# Side-chain substitutions in a minibinder against CheD

The target is the probable bacterial chemoreceptor glutamine deamidase CheD: MTAVTAEARRVSVGIGQLAVSRDPNDILVAYGLGSCVGISCYDPEAKVAALAHILLPSSDGKRVDDREPARFADTGVDLLLQRLIESGAVKRRLVVKVAGGAAVLGAANAEKFKIGVRNAEAITERLKHHGIRVVAADLGGTKGRTMEVHVATGKTFVRTAASQASEL

The starting design is a 69-residue minibinder: DAERELLNMLRAIIKEFIDLMRGVEDEDLLKELARIFLAFFKPYFLPKQYRQLERRFRRAYRREFGGDF

A model of the two together, with the target as the first chain:
């Protein structure tokens, strides 16, 4: 253990949640992304980081439960951007990365259960709607992922339970 | 620490299934989807960790859907 990293605080960002932080001791973590997609954002000038954990591709006009404000891609991306701007971020400076969207129910062979790919597409399209380019992605396939954003550096890492984290 | 990290991951995996499947009424389909979902994660855990996931998953399934798979 090095003295430098002993005090880092891991902040869990649960399904349907989002977090925005300027605390360099924070590591924001979206655990266990199956078909869910994690969205990491960082403004390197404002030194503001964020992480959102999206479950479903569209609200379809339904009311969003306050307890899970980032549950849907459409409304969740919008709220994430709003919260970042309120914290001093500037949209054009955001470094945005995404991970997740695995085919967890792929063996079921039914279109309605391809939630992972639909999440990835919905998030990408919603970000494009806002003029935001995704600079790195680890999407789809057949692996579970955990995504974390280190507020101190703005770096995003992706790992599985059995693997070492690699920078995205 | 490592135990807290594992528990957070197991909880997230289980919650995803429960949230995605809430409202599925075909009981046989639901059981088959549970088996598929659980099996998806097997390669990513040590055997002891996977047994813990399985045990917790089946308990949560029973609580939410009222049956076993």
């Amino acid at each position: 253990m090095t003295a430098v990293t002993a005090e880092a605080r891991r902040v869990s960002v649960g399904i349907g949640q989002l977090a925005v932080s300027r605390d360099p001791n924070d590591i924001l973590v979206a655990y266990g992304l199956g078909s869910c997609v994690g969205i990491s954002c960082y403004d390197p000038e404002a030194k503001v980081a964020a992480l959102a954990h999206i479950l479903l591709p569209s609200s379809d006009g339904k009311r969003v439960d306050d307890r899970e404000p980032a549950r849907f891609a459409d409304t969740g991306v919008d709220l994430l951007l709003q919260r970042l701007i309120e914290s001093g971020a500037v949209k054009r400076r955001l470094v945005v990365k995404v991970a997740g969207g695995a085919a967890v129910l792929g063996a079921a062979n039914a279109e309605k259960f391809k939630i992972g790919v639909r999440n990835a597409e919905a998030i990408t399209e919603r970000l494009k709607h806002h003029g935001i380019r995704v600079v790195a992605a680890d999407l789809g396939g057949t692996k579970g992922r955990t995504m974390e954003v280190h507020v101190a550096t703005g770096k995003t890492f992706v790992r599985t339970a059995a693997s070492q984290a690699s920078e995205l | 620490d490592a135990e807290r990290e594992l528990l957070n991951m197991l909880r997230a995996i289980i919650k995803e299934f429960i949230d995605l499947m809430r409202g599925v009424e075909d009981e046989d389909l639901l059981k088959e989807l549970a088996r598929i979902f659980l099996a998806f994660f097997k390669p990513y855990f040590l055997p002891k960790q996977y047994r813990q996931l399985e045990r917790r998953f089946r308990r949560a399934y029973r609580r939410e859907f009222g049956g076993d798979f």

The site consists mostly of target loops. The binder's first helix runs past target Y31 and the G32–C36 loop toward L55. Its second helix meets hydrophobic target residues V104, L105 and F113, then reaches the T142–G144 loop. All effects described here come from scoring computationally predicted structures, and neither structures nor outcomes have been confirmed by experiment.

Each candidate is made from, and compared with, the working design, meaning the best so far.

## M9→I

Binder M9, in the first helix, rests against target A161. With isoleucine here, predicted affinity rises sharply, and this becomes the working design.

I9 lies against target Y31 instead. Elsewhere, binder F40 picks up target A103, while binder M21 loses target F113. A less flexible side chain may settle better beside Y31 and G32 than methionine does.

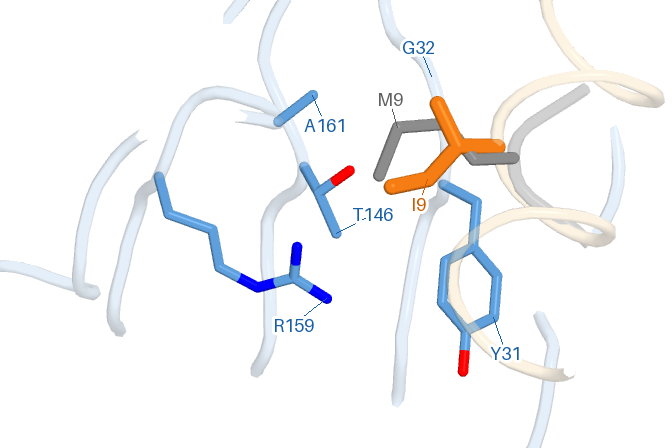
M9→I, with the old side chain in gray, the new one in orange, and target Y31, G32, T146, R159 and A161 in blue. Only one of the repeated predictions is pictured each time, with dashes for its possible hydrogen bonds; some don't hold up in repeat predictions, and the text doesn't count them.

## R4→E

R4, early in the binder's first helix, has no lasting contact with the target. Reversing its charge is disfavored by the calculation, so arginine stays. Glutamate makes no stable contact either, and the contacts leave the loss unexplained.

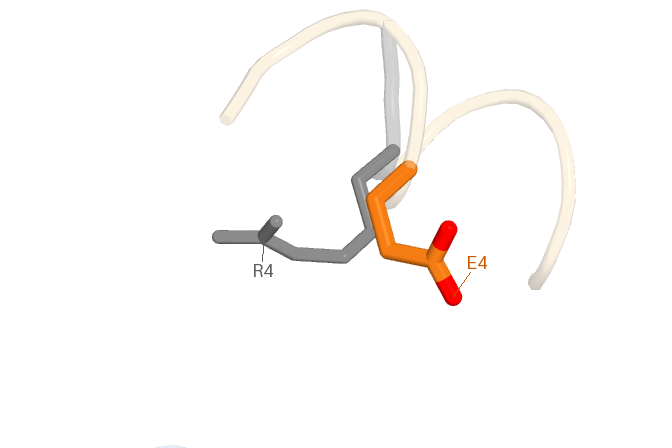
R4→E, with no target residue near enough to draw.

## F41→Y

This substitution adds a hydroxyl to binder F41, a second-helix residue touching target V104. Computed binding goes up, and Y41 is carried forward.

The ring still meets V104. Binder I13 now touches target G32, binder L20 reaches target L56, and binder E16 hydrogen-bonds to the target's C36 backbone, while binder F37 leaves V104 and L105. The gain may come from a shift in how the whole binder sits.

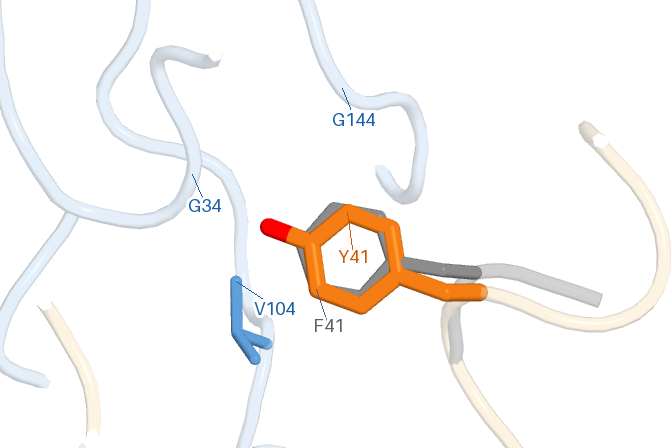
F41→Y beside target G34, V104 and G144.

## L29→A

Binder L29, in the second helix, leans on target F113. The alanine candidate is predicted to bind more weakly and is set aside. A29 has no consistent target contact, probably because a methyl group is too short to cover the aromatic ring.

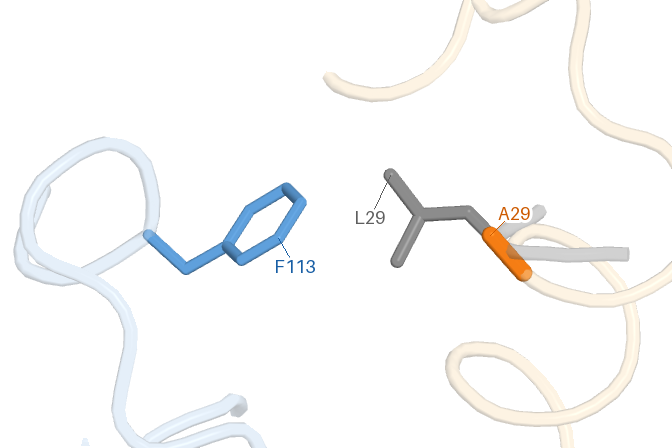
L29→A next to target F113.

## Y44→F

At the end of the second helix, binder Y44 touches target T142 and K143 and hydrogen-bonds to the T142 backbone. Removing its hydroxyl is predicted to be harmless but no improvement, so the working design is unchanged.

F44 still touches both residues, and its backbone hydrogen-bonds to that of target A162. This, along with contact shifts elsewhere, may offset the lost bond to T142.

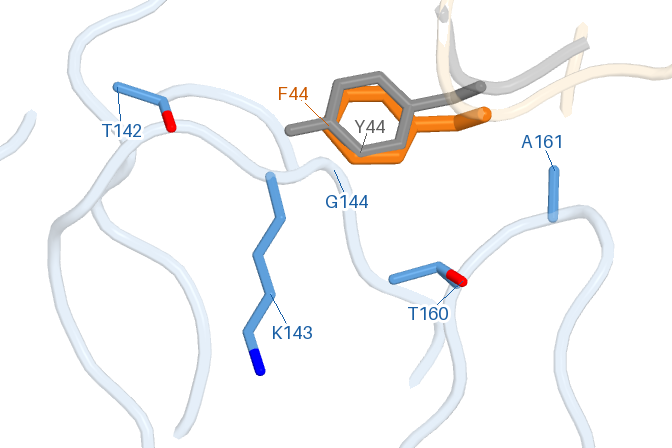
Y44→F among target T142, K143, G144, T160 and A161.

## Y44→Q

The same tyrosine, lying against target T142 and K143, now becomes glutamine. The calculation favors this candidate, and Q44 joins the working design.

Q44 keeps the K143 contact and hydrogen-bonds to the target backbone at both T142 and G144. An amide can donate and accept hydrogen bonds, which likely suits this exposed backbone better than either aromatic ring.

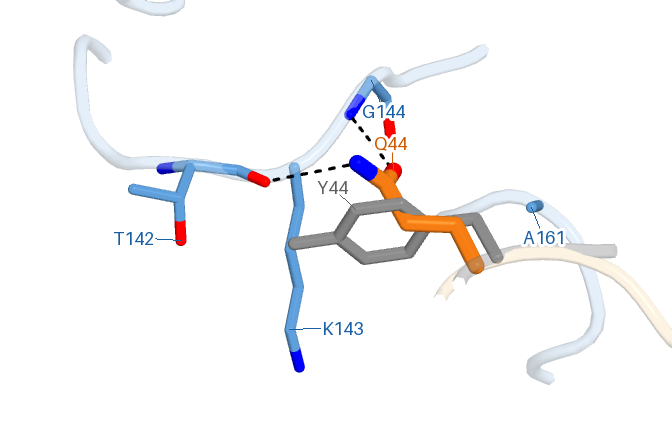
Y44→Q with target T142, K143, G144 and A161.

## Q44→N

Binder Q44, bonded to target T142 and G144, is shortened by a methylene. Predicted affinity holds level, and glutamine is retained.

N44 preserves those bonds but loses target K143, while binder F40 gains target A102. The amide appears to matter more than its exact reach.

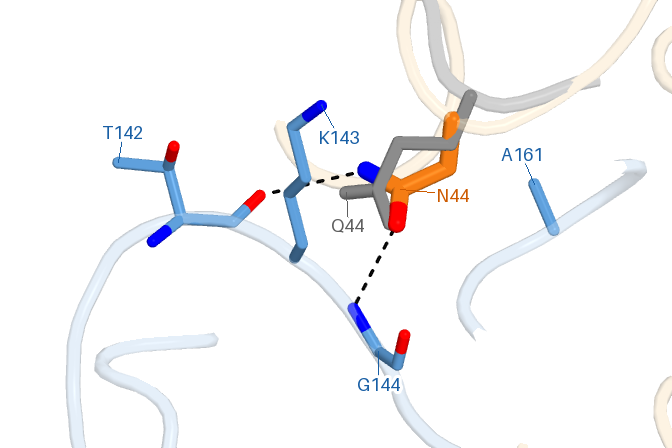
Q44→N near target T142, K143, G144 and A161.

## L46→T

L46 sits in the loop after the binder's second helix, without a persistent target contact. Threonine leaves computed binding about the same and is not adopted. It does not engage the target either, which probably explains the tolerance.

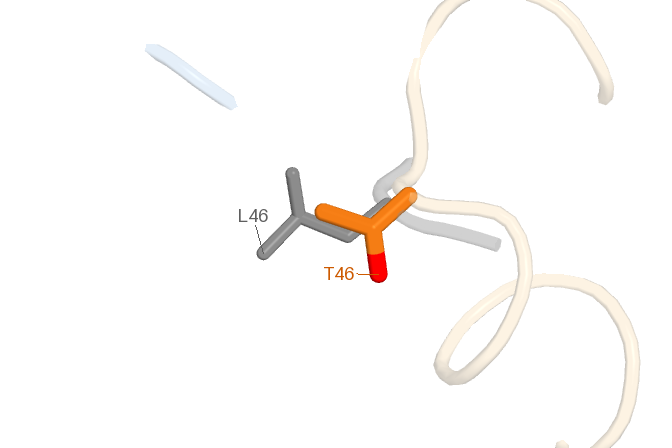
L46→T, with no target residue within drawing distance.

## K15→R

Binder K15, in the first helix, touches target I15 and forms a salt bridge with target E68. Arginine is predicted to be neutral, so lysine remains. R15 keeps the I15 contact without the salt bridge, suggesting that this ion pair contributes little.

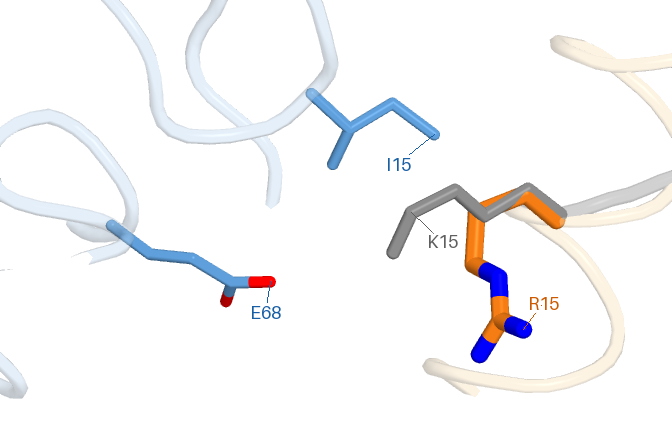
K15→R alongside target I15 and E68.

## M21→L

In the working design, M21 of the first helix contacts target F113. The leucine candidate is predicted to bind about as tightly and is not kept. L21 only grazes F113, but binder F17 now meets target L105, possibly making up the difference.

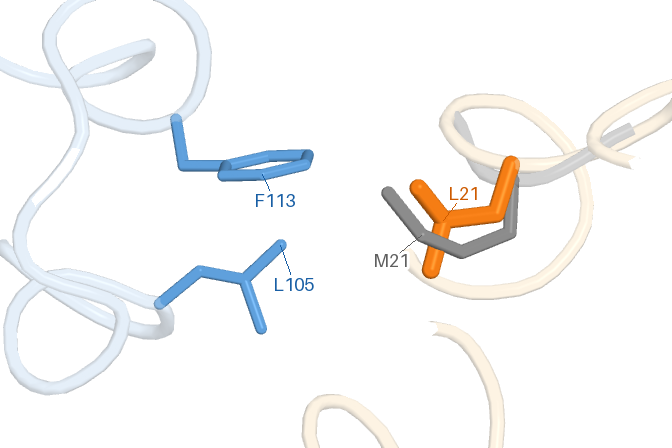
M21→L with target L105 and F113.

## N8→M

Binder N8 lies against target Y31 from the first helix. Methionine makes no appreciable difference to predicted affinity, and N8 stays.

M8 also touches Y31, while binder E5 loses its hydrogen bond to that residue and its salt bridge with target R10. Any hydrophobic gain may be cancelled by those losses.

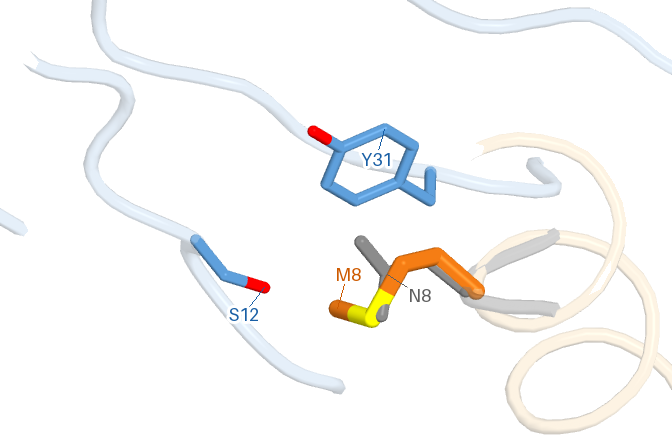
N8→M beside target S12 and Y31.

## I13→H

Binder I13, midway along the first helix, touches target G32. With histidine, computed binding is essentially unchanged, so isoleucine is kept.

H13 holds that contact, hydrogen-bonds to the G32 backbone and reaches target L33. The cost of removing water from a polar ring may consume what the new bond provides.

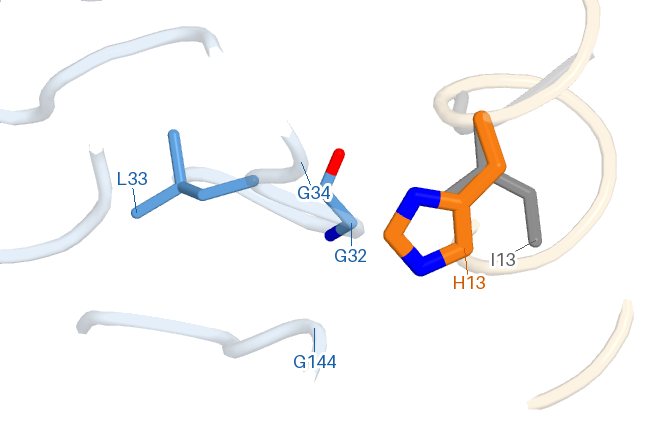
I13→H among target G32, L33, G34 and G144.

## E5→W

In the first helix, binder E5 lies against target R10 and Y31, forms salt bridges with R10 and R159, and hydrogen-bonds to Y31. The calculation has no clear preference when tryptophan replaces it, and E5 remains.

W5 spreads over target R10, Y31, T146 and R159. Broad surface contact apparently stands in for the polar interactions.

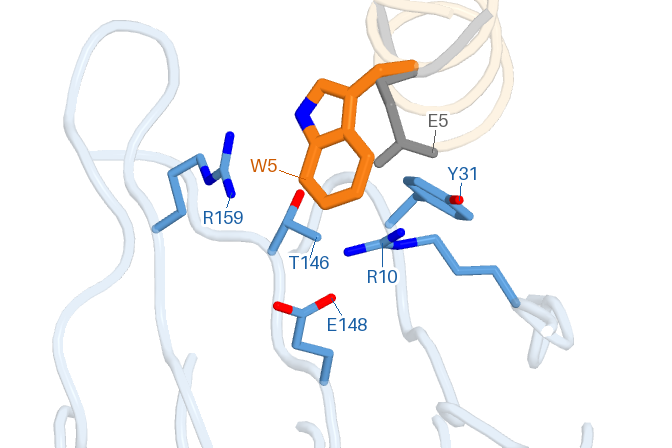
E5→W with target R10, Y31, T146, E148 and R159.

## I36→K

Binder I36, in the second helix, nestles against target L105, A107 and A108. Predicted affinity hardly moves with lysine, which is not carried forward.

K36 touches target L105 and N109, while binder F17 and F40 gain target L105 and A102, respectively. Lysine's hydrocarbon stem may do part of isoleucine's job.

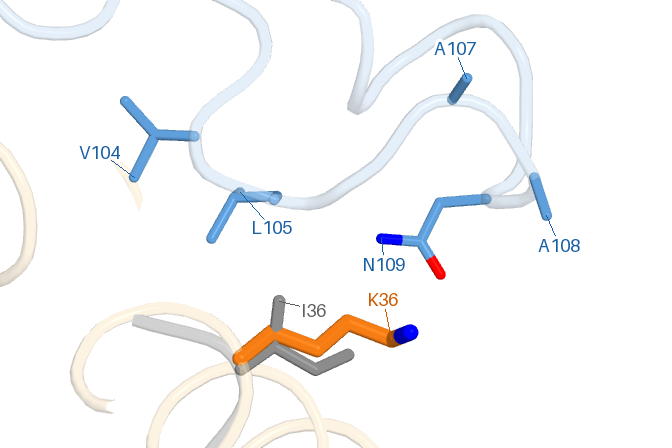
I36→K near target V104, L105, A107, A108 and N109.

## F45→R

Binder F45, in the loop just past the second helix, rests on target A161. With arginine, predicted affinity falls steeply, and the candidate is dropped.

The prediction no longer places the binder reliably, so no new contacts can be read. A flexible, charged side chain may fail to replace a ring that supports the interface or the binder's own fold.

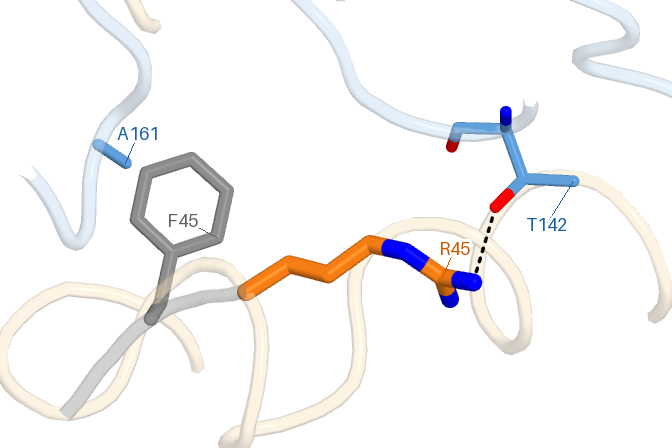
F45→R beside target T142 and A161.

## I9→Y

Binder I9, which touches target Y31, is enlarged to tyrosine. Computed binding stays level, and the working design keeps isoleucine.

Y9 contacts target G32 and G144 instead. Both residues are less flexible than methionine and engage the target's Y31–G32 stretch, which may be why they fare alike.

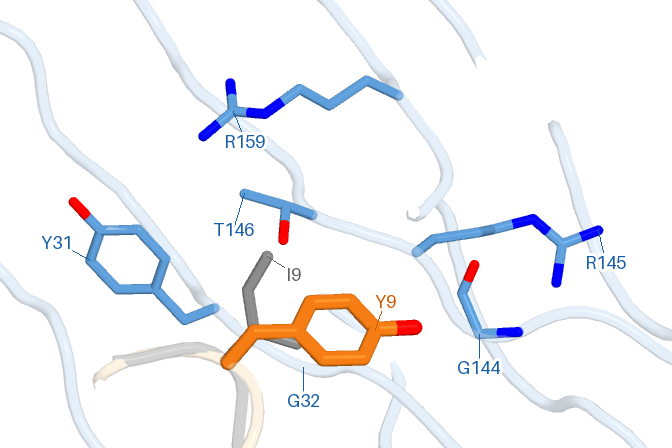
I9→Y among target Y31, G32, G144, R145, T146 and R159.

## K15→F

Phenylalanine replaces binder K15, the partner of target I15 and E68. This is predicted to be neither helpful nor harmful, and K15 stays.

F15 only brushes I15 and cannot pair with E68, but binder D19 gains contact with target L55 and a salt bridge with target R71. As with arginine, the E68 pairing looks dispensable.

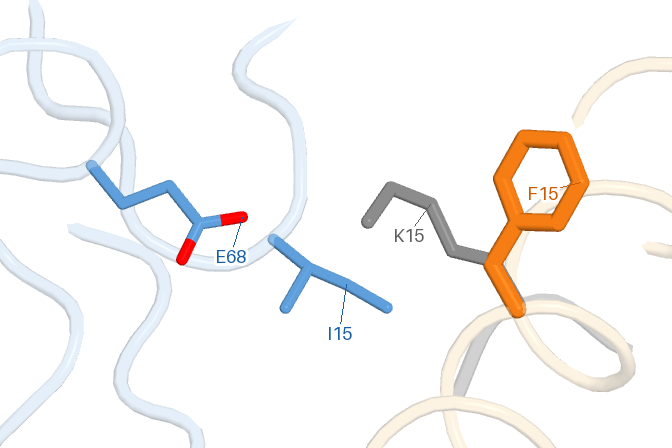
K15→F next to target I15 and E68.

## I36→R

Binder I36, against target L105, A107 and A108, now becomes arginine. Predicted affinity is similar, so the substitution is not taken up.

R36 touches L105 and hydrogen-bonds to its backbone, and binder F17 and F40 gain the same contacts as with lysine. Every residue tried here reaches target L105, which may be what counts.

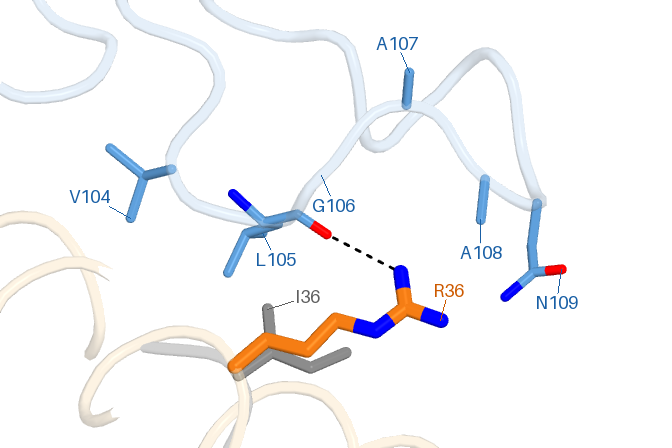
I36→R along target V104 through N109.

## N8→F

This candidate puts an aromatic ring in place of binder N8, next to target Y31. The calculation rates it about equal, and asparagine is retained.

F8 touches Y31, but binder A12 loses that contact and binder E5 loses its polar bonds to target R10 and Y31. Binder D19 gains target L55 and R71. As with methionine, a larger residue seems merely to trade interactions.

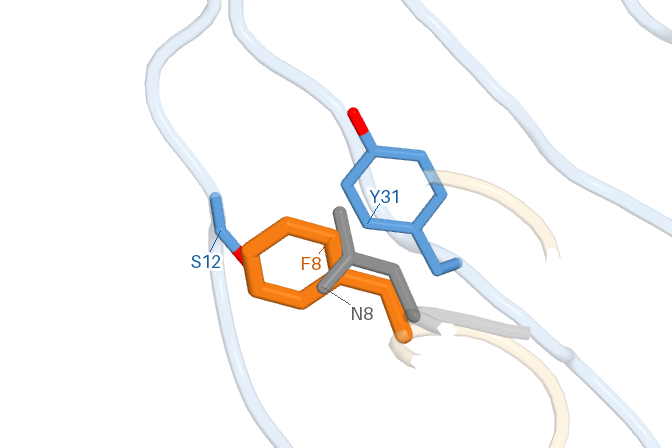
N8→F with target S12 and Y31.

## M9→I/F41→Y/Y44→Q

The best design overall carries these three substitutions: DAERELLNILRAIIKEFIDLMRGVEDEDLLKELARIFLAFYKPQFLPKQYRQLERRFRRAYRREFGGDF

It is predicted to bind far more tightly than the start, and its interface is modelled with confidence.

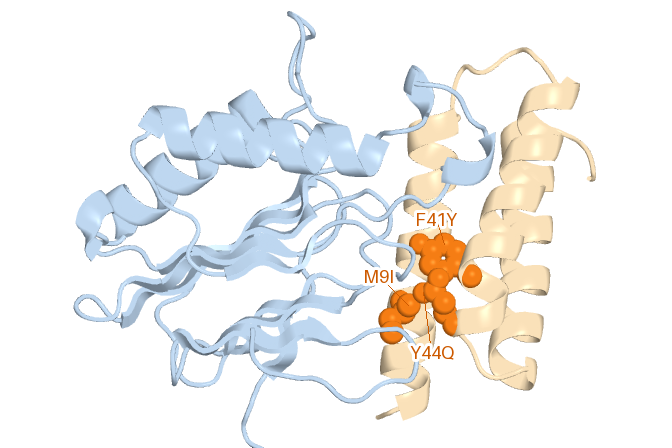
The final complex, with the target in pale blue, the binder in pale orange, and the side chains that differ from the start as orange spheres.

## What the predictions favor against CheD

On the binder's first helix, the predictions favor isoleucine or tyrosine over methionine at position 9, beside target Y31 and G32. Binder E16 hydrogen-bonds to the target's G34–C36 backbone, and binder L20 covers target L55, L56 and I115. Both look central, though neither is varied.

On the second helix, they favor an amide at 44 for the backbone of target T142 and G144, tyrosine over phenylalanine at 41, and a hydrophobic residue at 29 long enough to reach target F113. Binder L33 and F40, also untested, extend the hydrophobic cover over target A103–L105.

Binder positions 5, 8, 13, 15, 21, 36 and 46 tolerate the substitutions tried, but extra bulk or a new hydrogen bond there brings no predicted gain. The changes to avoid in the binder are glutamate at 4, alanine at 29 and, above all, arginine in place of the F45 ring beside target A161.